Editing a nanobody against Spirosoma HslJ

The target was the heat shock protein HslJ from Spirosoma, possibly a single domain of it, and the binder was a nanobody (VHH).

Target sequence: MNFQSIGSLFVSLSLLVMACSSSKPATDTLSLTETRWVLVDVQGQPVKSSGTDRDASIQFTDADHKVTGSTGCNRMFGTYELPDAGKIKFVGIGSTKMACPDMSTESAFVKALEQTNAYSISGNELQLKNDQTLVARLQAQASN

Starting design: EVQLVESGGGLVQAGGSLRLSCVASGITISNDFMAWYRQPPGNERDWVATIKGDLTFYADSVKGRFTVSRDNAKNTLYLQMNSLEPEDTATYYCWDSGYEIWGQGTLVTVSS

Predicted complex (target, then binder):
Amino acid sequence: MNFQSIGSLFVSLSLLVMACSSSKPATDTLSLTETRWVLVDVQGQPVKSSGTDRDASIQFTDADHKVTGSTGCNRMFGTYELPDAGKIKFVGIGSTKMACPDMSTESAFVKALEQTNAYSISGNELQLKNDQTLVARLQAQASN
Amino acid sequence: EVQLVESGGGLVQAGGSLRLSCVASGITISNDFMAWYRQPPGNERDWVATIKGDLTFYADSVKGRFTVSRDNAKNTLYLQMNSLEPEDTATYYCWDSGYEIWGQGTLVTVSS
Repeated sequence: MNFQSIGSLFVSLSLLVMACSSSKPATDTLSLTETRWVLVDVQGQPVKSSGTDRDASIQFTDADHKVTGSTGCNRMFGTYELPDAGKIKFVGIGSTKMACPDMSTESAFVKALEQTNAYSISGNELQLKNDQTLVARLQAQASN
Repeated sequence: EVQLVESGGGLVQAGGSLRLSCVASGITISNDFMAWYRQPPGNERDWVATIKGDLTFYADSVKGRFTVSRDNAKNTLYLQMNSLEPEDTATYYCWDSGYEIWGQGTLVTVSS
């Protein structure tokens, strides 16, 4: 009488799927914090860059959750919260409120920050979103 | 009448310290953004520091050297400036975001 042994191939290792959570792109992705993010698009309108420190921009500080920036003319200040992965909330955003030759970028930028509840970073670009709707795009400053 | 009056400027050697004061009258300085700006000779006005409540914010060029504070009982905003450099030479202005007013400025000259 023949012995029937079925040689099972060890085909499926679904346990390797759990290792995908360890593949974070830490070295190729810029951090949200300690990066100066220069505004390039807000509320569907392109923002002209002068290439100077006066460009509309924001920077996040990890230690105290402060945000600082420029509207192109005024300084912006406030705090931020990170409720979940990919989520962000700006709190108490204000500006110095000086009269400026062009207030349209300032108004749009402040409004975009107030509407923001999500973000993503891809390469050197930060996207701010209200749910799935893009409200601002920012690029990392090239100089360190 | 609503006014901001800066004082405490003067001539100081590099590495020295000064404390600027901004006394408010006709307004209360609590709960609004208040800021220090400076205008170097022949240049545009640059932001230096901002305070609202207990939150403080600083330009990169002054972090660790300057401290903004306030005394609500005296209705006064302060800027403590330490480790002064010749590049800190400017007229320093106090700004109130709530009333959207400037002070008249106080001159700081840092000699090498």

All structures and outcomes described here were predicted by computation, and none was measured in an experiment. Residues are numbered sequentially along each chain, not by an antibody scheme.

The starting design sat across the target's strands and a nearby loop. Binder F33 in CDR1, W47 in the framework, and T50 and F57 in CDR2 gathered around target F77 on a strand. From CDR3, W95, S97 and E100 met the target loop running from S95 to M98, joined by framework residues Y37 and W102. Each design below was built on and compared with the baseline, the best design up to that point. All edits were to the binder.

1. T50→S removed a methyl group from a CDR2 residue that rested against target F77. The design ranked far worse, and T50 stayed. No reliable binding arrangement emerged, which suggests that the methyl helped fill the space beside the target's aromatic ring.

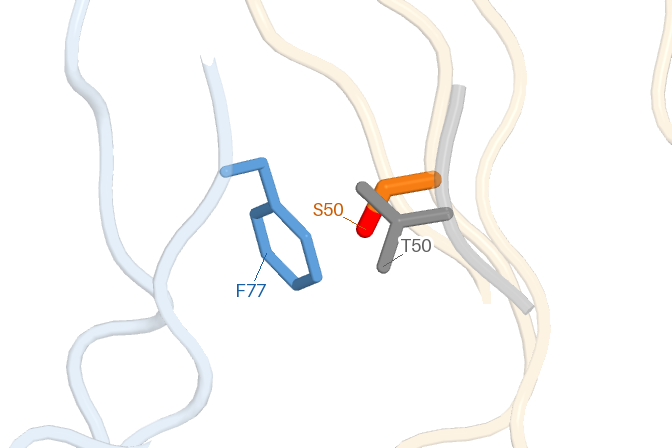
T50→S beside target F77, with the old side chain gray, the new one orange and the target's residues blue. Dashes in these pictures mark polar contacts in a single prediction; the description keeps to bonds found in a majority of the models.

2. L55→Q and F57→N made two CDR2 side chains polar. L55 had touched target T79, while F57 had lain across target K66, T68, F77 and G78. Predicted affinity decreased sharply, and neither edit was kept. The binder could not be placed with confidence, perhaps because it had lost hydrophobic surface facing the strands.

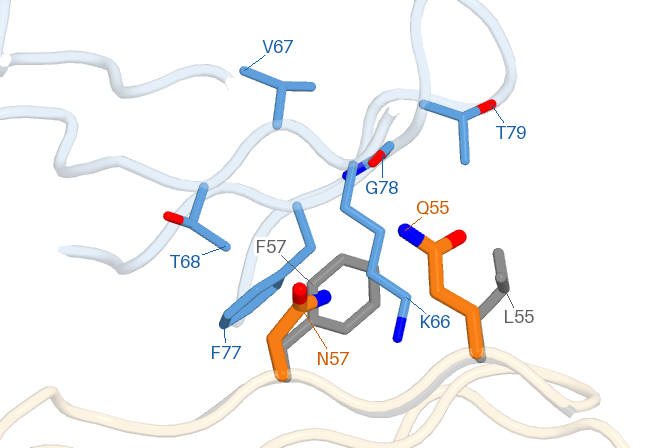
F57→N and L55→Q, laid onto the earlier pose, with target K66, V67, T68, F77, G78 and T79.

3. S97→N changed a CDR3 serine that hydrogen-bonded to the backbone of target S95 and T96 and leaned on T96. This design ranked better and became the baseline. N97 bonded to the backbone of target S95 and K97 and contacted both T96 and K97, although binder W95 lost its hydrogen bond to the T96 backbone. The longer amide probably spanned this loop better than the hydroxyl had.

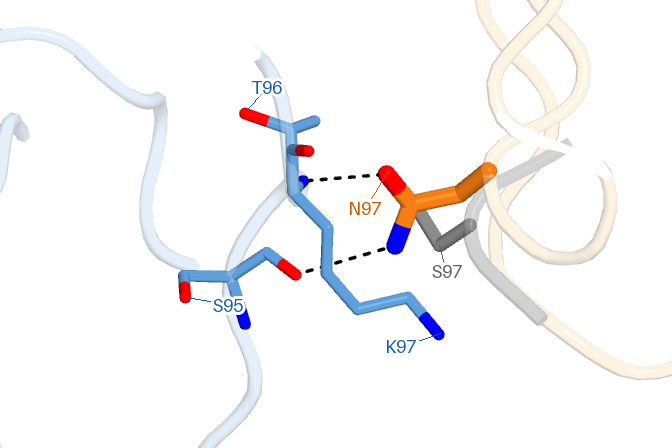
S97→N with target S95, T96 and K97.

4. F33→D, L55→S and F57→V came together. F33 had contacted target F77 and G94, L55 had only grazed target K66, and F57 had covered its patch of strands. The result ranked far worse and was discarded. Its placement was uncertain, plausibly because two rings had been taken from around target F77.

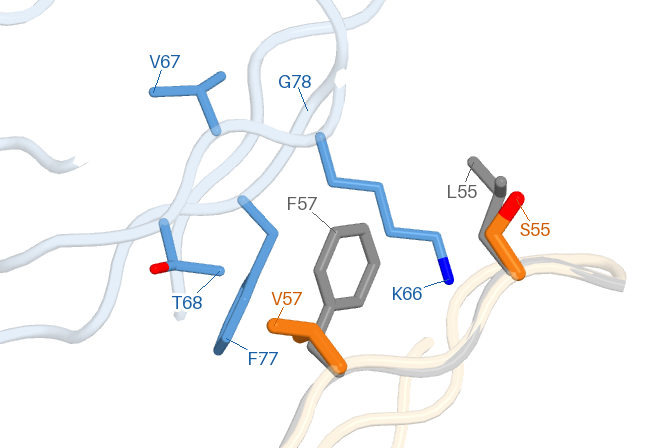
F57→V and L55→S, laid onto the earlier pose, with target K66, V67, T68, F77 and G78.

5. N31→S, T56→D and E100→R altered one residue in each CDR. N31 had no lasting contact, T56 made a backbone hydrogen bond with target K66, and E100 lay against target K97. Predicted affinity increased, and all three edits entered the baseline. D56 kept the hydrogen bond and added a salt bridge to K66, R100 still met K97, and S31 formed no lasting contact. Binder F33 also gained contact with target S95. The new charge pair is a likely contributor, though it was not tested alone.

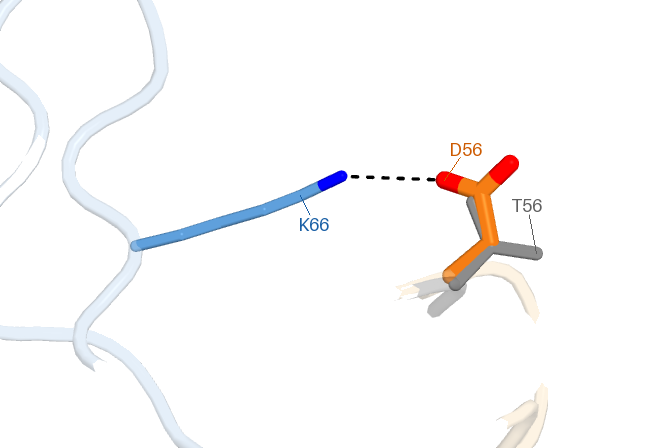
T56→D with target K66.

6. F57→I put a branched aliphatic side chain in place of the ring lying on target K66, T68, F77 and G78. The design ranked far below the baseline, so F57 remained. No dependable complex was predicted, suggesting that hydrophobicity alone could not replace a broad, flat ring.

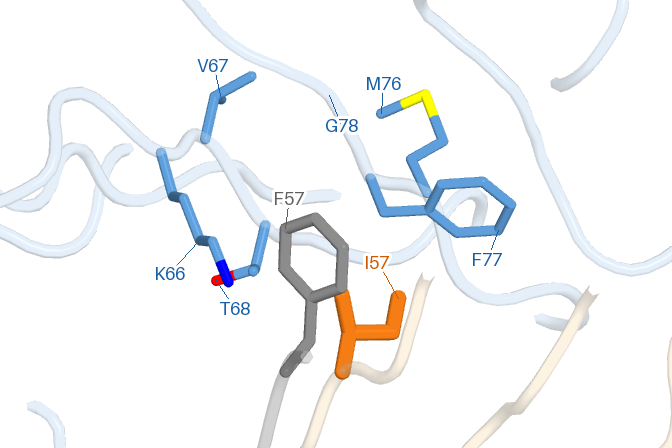
F57→I with target K66, V67, T68, M76, F77 and G78.

7. F33→K, L55→T and F57→L were combined. F33 had touched target F77, G94 and S95, L55 had brushed target K66 and T79, and F57 had lain on the strands. A large decrease in predicted affinity left the baseline unchanged. The binder found no clear position. A charge beside target F77 and the loss of the rings could each have contributed.

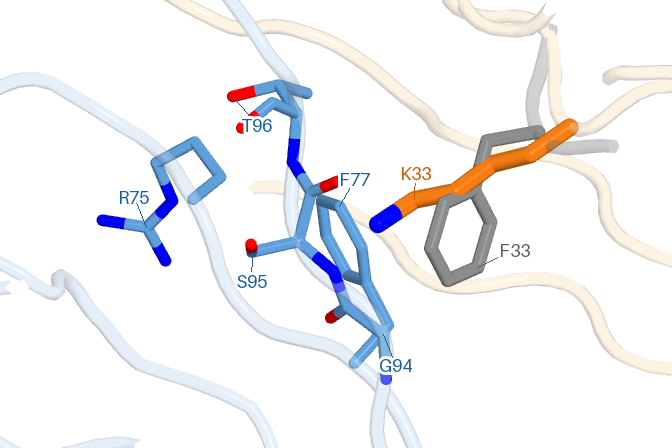
F33→K, laid onto the earlier pose, with target R75, F77, G94, S95 and T96.

8. F33→V, D56→L and F57→G replaced two rings adjoining target F77 and the aspartate paired with target K66. This combination ranked far worse and was dropped. No trustworthy pose resulted. Leucine cannot form a salt bridge and glycine has no side chain, so several losses may have added up.

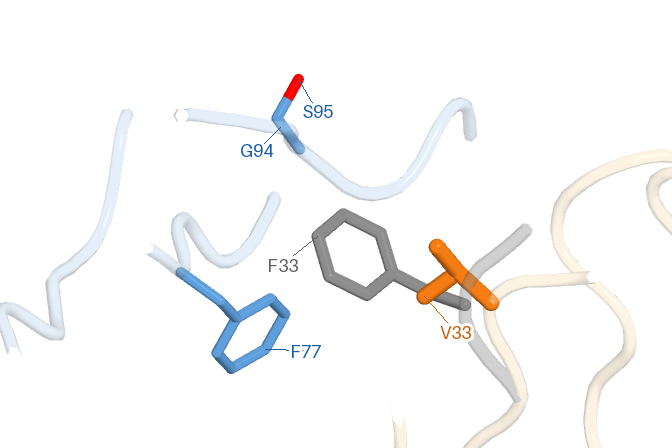
F33→V, laid onto the earlier pose, with target F77, G94 and S95.

9. F57→W enlarged the ring on the strands, N97→Y replaced the amide bonded to the target loop's backbone, and R100→K changed a neighbor of target K97. Predicted affinity fell steeply, and none was retained. W57 nevertheless preserved the old contacts and added hydrogen bonds to the backbone of target V67 and G78. Y97 lay along the loop and bonded to target K97 but lacked asparagine's backbone bonds, while K100 scarcely reached K97. Binder W95 regained its bond to target T96, and binder F33 lost target S95. A poorer fit at the loop may have outweighed any gain on the strands.

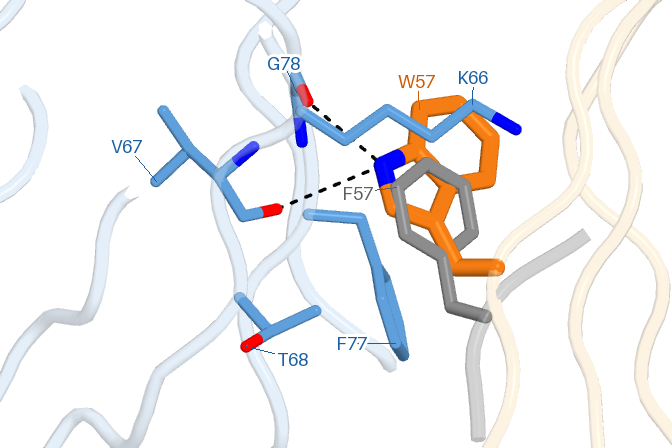
F57→W with target K66, V67, T68, F77 and G78.

10. W95→Y reduced the size of a CDR3 aromatic that sat against target M98. The design ranked far worse, and W95 was kept. Tyrosine lost the methionine contact and only skimmed target K97. The larger indole was probably needed to reach M98, whose sulfur-containing side chain suits aromatic neighbors.

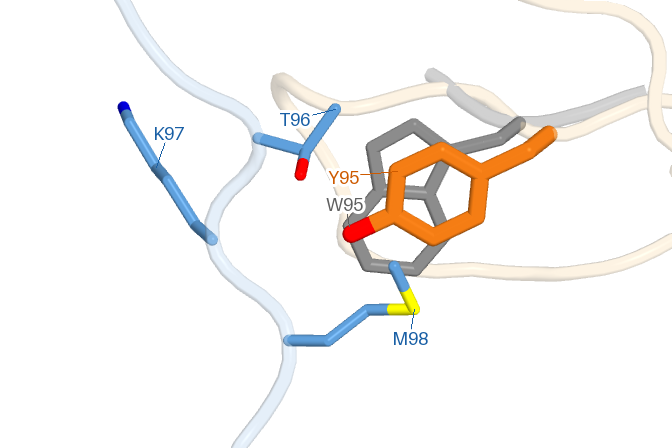
W95→Y with target T96, K97 and M98.

11. F57→V, now on its own, shortened the side chain covering target K66, T68, F77 and G78. Predicted affinity decreased greatly, and the baseline stood. The binding geometry was unresolved, and valine was probably too small to bridge the strands.

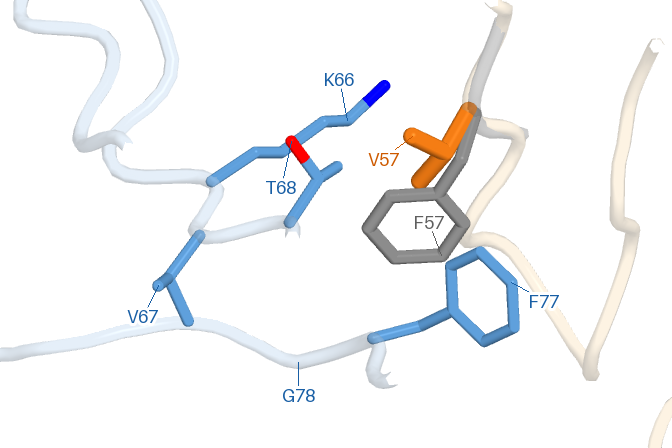
F57→V, laid onto the earlier pose, with target K66, V67, T68, F77 and G78.

12. F33→I was paired with G98→E. F33 had contacted target F77, G94 and S95, whereas G98 in CDR3 had no consistent partner. The pair ranked better and was carried forward. I33 made only slight contact with target S95, as did E98 with target K97. Binder K52 gained a hydrogen bond to the backbone of target G92, and binder D32 lost a salt bridge to target K97. These contacts do not readily explain the gain, and neither edit can take sole credit.

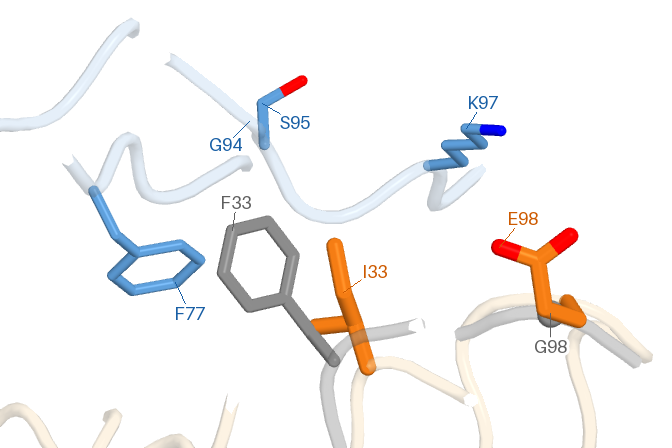
F33→I and G98→E with target F77, G94, S95 and K97.

13. F57→N alone put a small amide where the ring met target K66, T68, F77 and G78. It ranked far worse and was set aside. No convincing complex formed, consistent with this patch favoring a large nonpolar face.

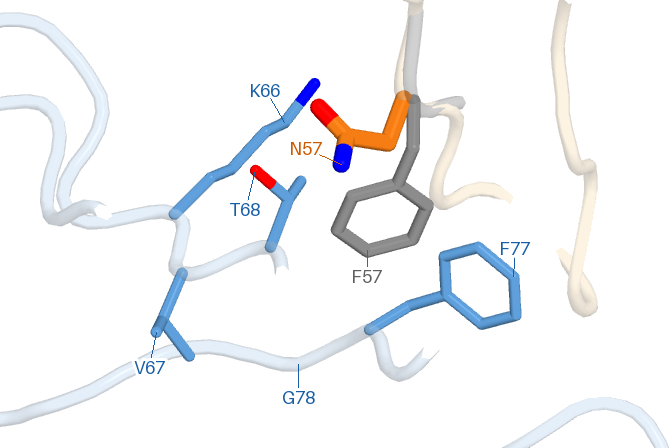
F57→N, laid onto the earlier pose, with target K66, V67, T68, F77 and G78.

14. N97→H exchanged the amide bonded to the backbone of target S95 and K97 for an imidazole. Predicted affinity dropped sharply, so N97 stayed. The binder's position became uncertain. Histidine can also donate and accept hydrogen bonds, but its bulkier ring may not have matched the loop's spacing.

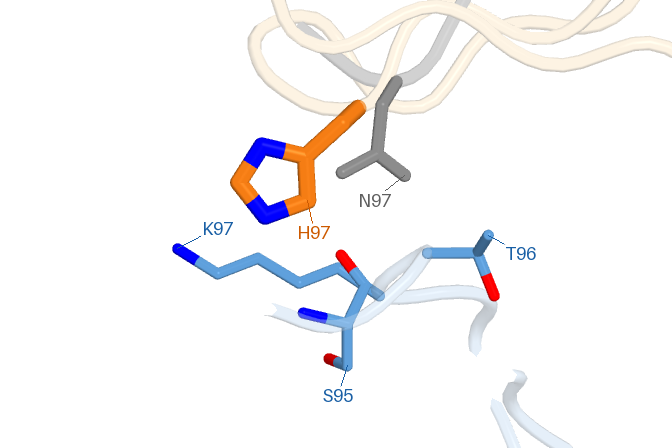
N97→H with target S95, T96 and K97.

15. K52→Y changed a CDR2 lysine that hydrogen-bonded to the backbone of target G92. Predicted affinity increased, making this the new baseline. Y52 kept a bond to G92 and also settled against target F77 and G94, while binder L55 gained contact with target T79. Tyrosine probably suited the site by offering both a hydrogen-bond donor and a ring to place beside F77.

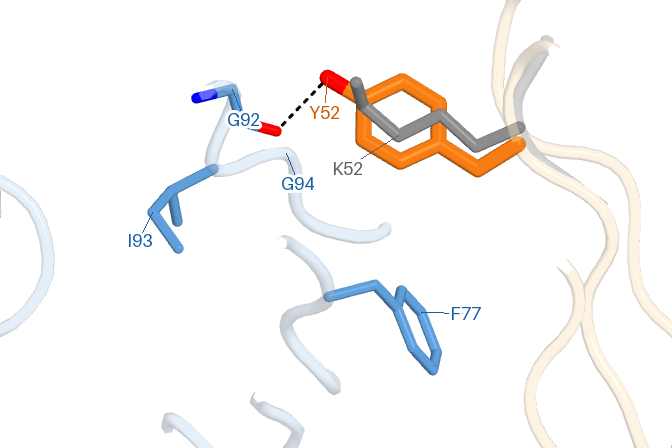
K52→Y with target F77, G92, I93 and G94.

16. D32→H, I33→W and N97→Q enlarged three side chains. In the current baseline, D32 in CDR1 lightly touched target K97, I33 rested on target F77, G94 and S95, and N97 held the loop's backbone. The design ranked far worse and was not kept. It had no well-defined pose. Crowding at position 33 or an overlong amide at 97 might explain this.

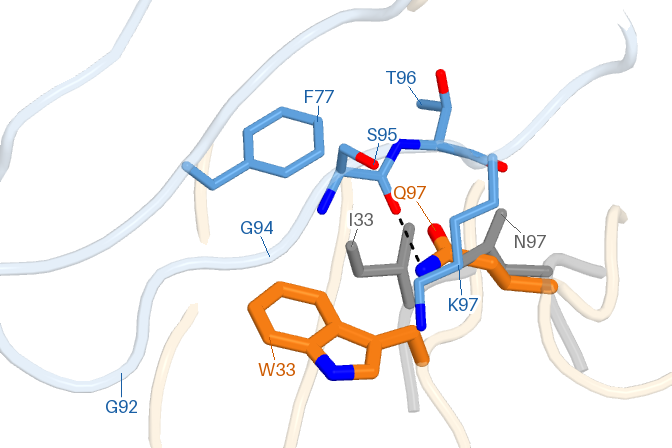
N97→Q and I33→W with target F77, G92, G94, S95, T96 and K97.

17. F57→L alone replaced the ring, which now contacted target K66, F77 and G78. Predicted affinity decreased by a wide margin, and F57 was retained. The complex could not be modelled reliably, suggesting that leucine, like isoleucine and valine, lacked the flat surface this patch favored.

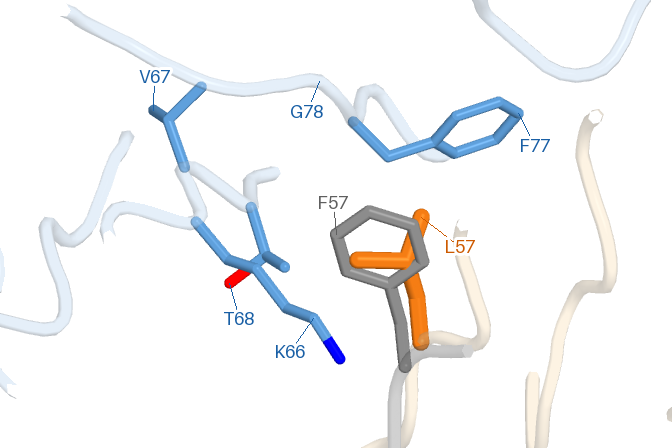
F57→L with target K66, V67, T68, F77 and G78.

18. W95→F, N97→E and R100→D changed the CDR3 residues that met target M98, the loop's backbone and target K97, respectively. The design ranked far worse, and the baseline held. F95 and D100 made no stable contact, and E97 touched only target T96, without the backbone bonds. Binder I33 also lost target G94 and S95, and binder Y37 lost target M98. Together the edits appear to have loosened the hold on the whole loop.

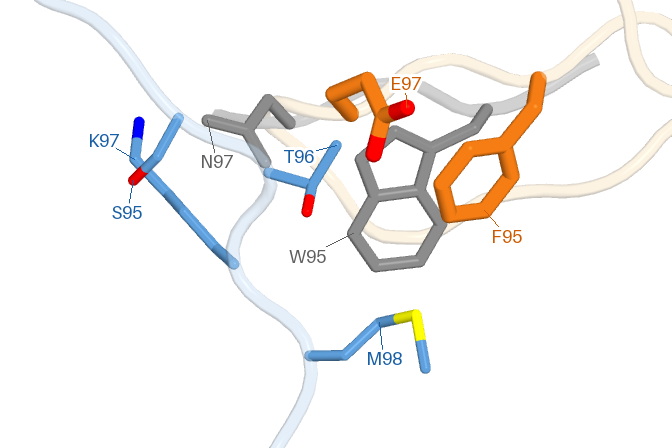
N97→E and W95→F with target S95, T96, K97 and M98.

Design 15 was the best overall. It ranked far better than the start, had a confidently predicted interface, and carried N31→S, F33→I, K52→Y, T56→D, S97→N, G98→E and E100→R.

Final design: EVQLVESGGGLVQAGGSLRLSCVASGITISSDIMAWYRQPPGNERDWVATIYGDLDFYADSVKGRFTVSRDNAKNTLYLQMNSLEPEDTATYYCWDNEYRIWGQGTLVTVSS

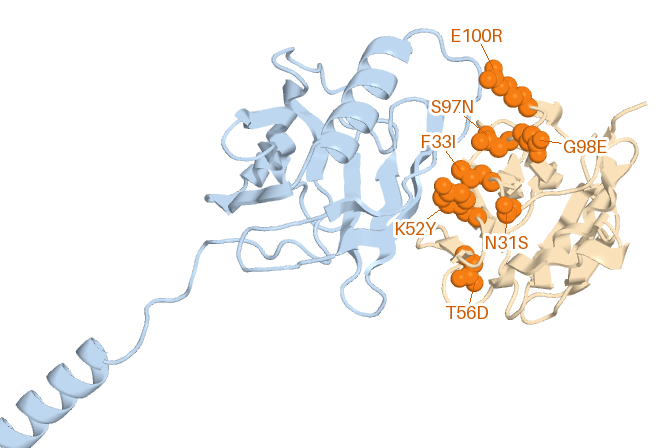
The whole final complex, with the target pale blue, the binder pale orange and the side chains that differ from the start as orange spheres.

On the strands, the predictions favored surrounding target F77 with aromatic and nonpolar surface from binder I33, W47, T50, Y52 and F57. Position 57 called for a flat ring, since isoleucine, valine, leucine and asparagine each ranked far worse alone. Tryptophan kept the contacts there but appeared only in a poorly ranked combination, so its merit remained open. Threonine was preferred to serine at 50, and tyrosine to lysine at 52, where it added packing to a hydrogen bond with target G92. Position 33 did not require a ring.

On the loop, the predictions favored asparagine at binder position 97, bonding to the backbone of target S95 and K97, and tryptophan at 95, joining binder Y37 and W102 around target M98. Acidic binder residues also met basic target residues: D56, which arrived with other edits, paired with target K66, and the unedited framework residues E44 and D46 paired with target R54. The predictions argued against removing the ring at binder position 57, trimming the side chains at 50 or 95, and going larger than asparagine at 97.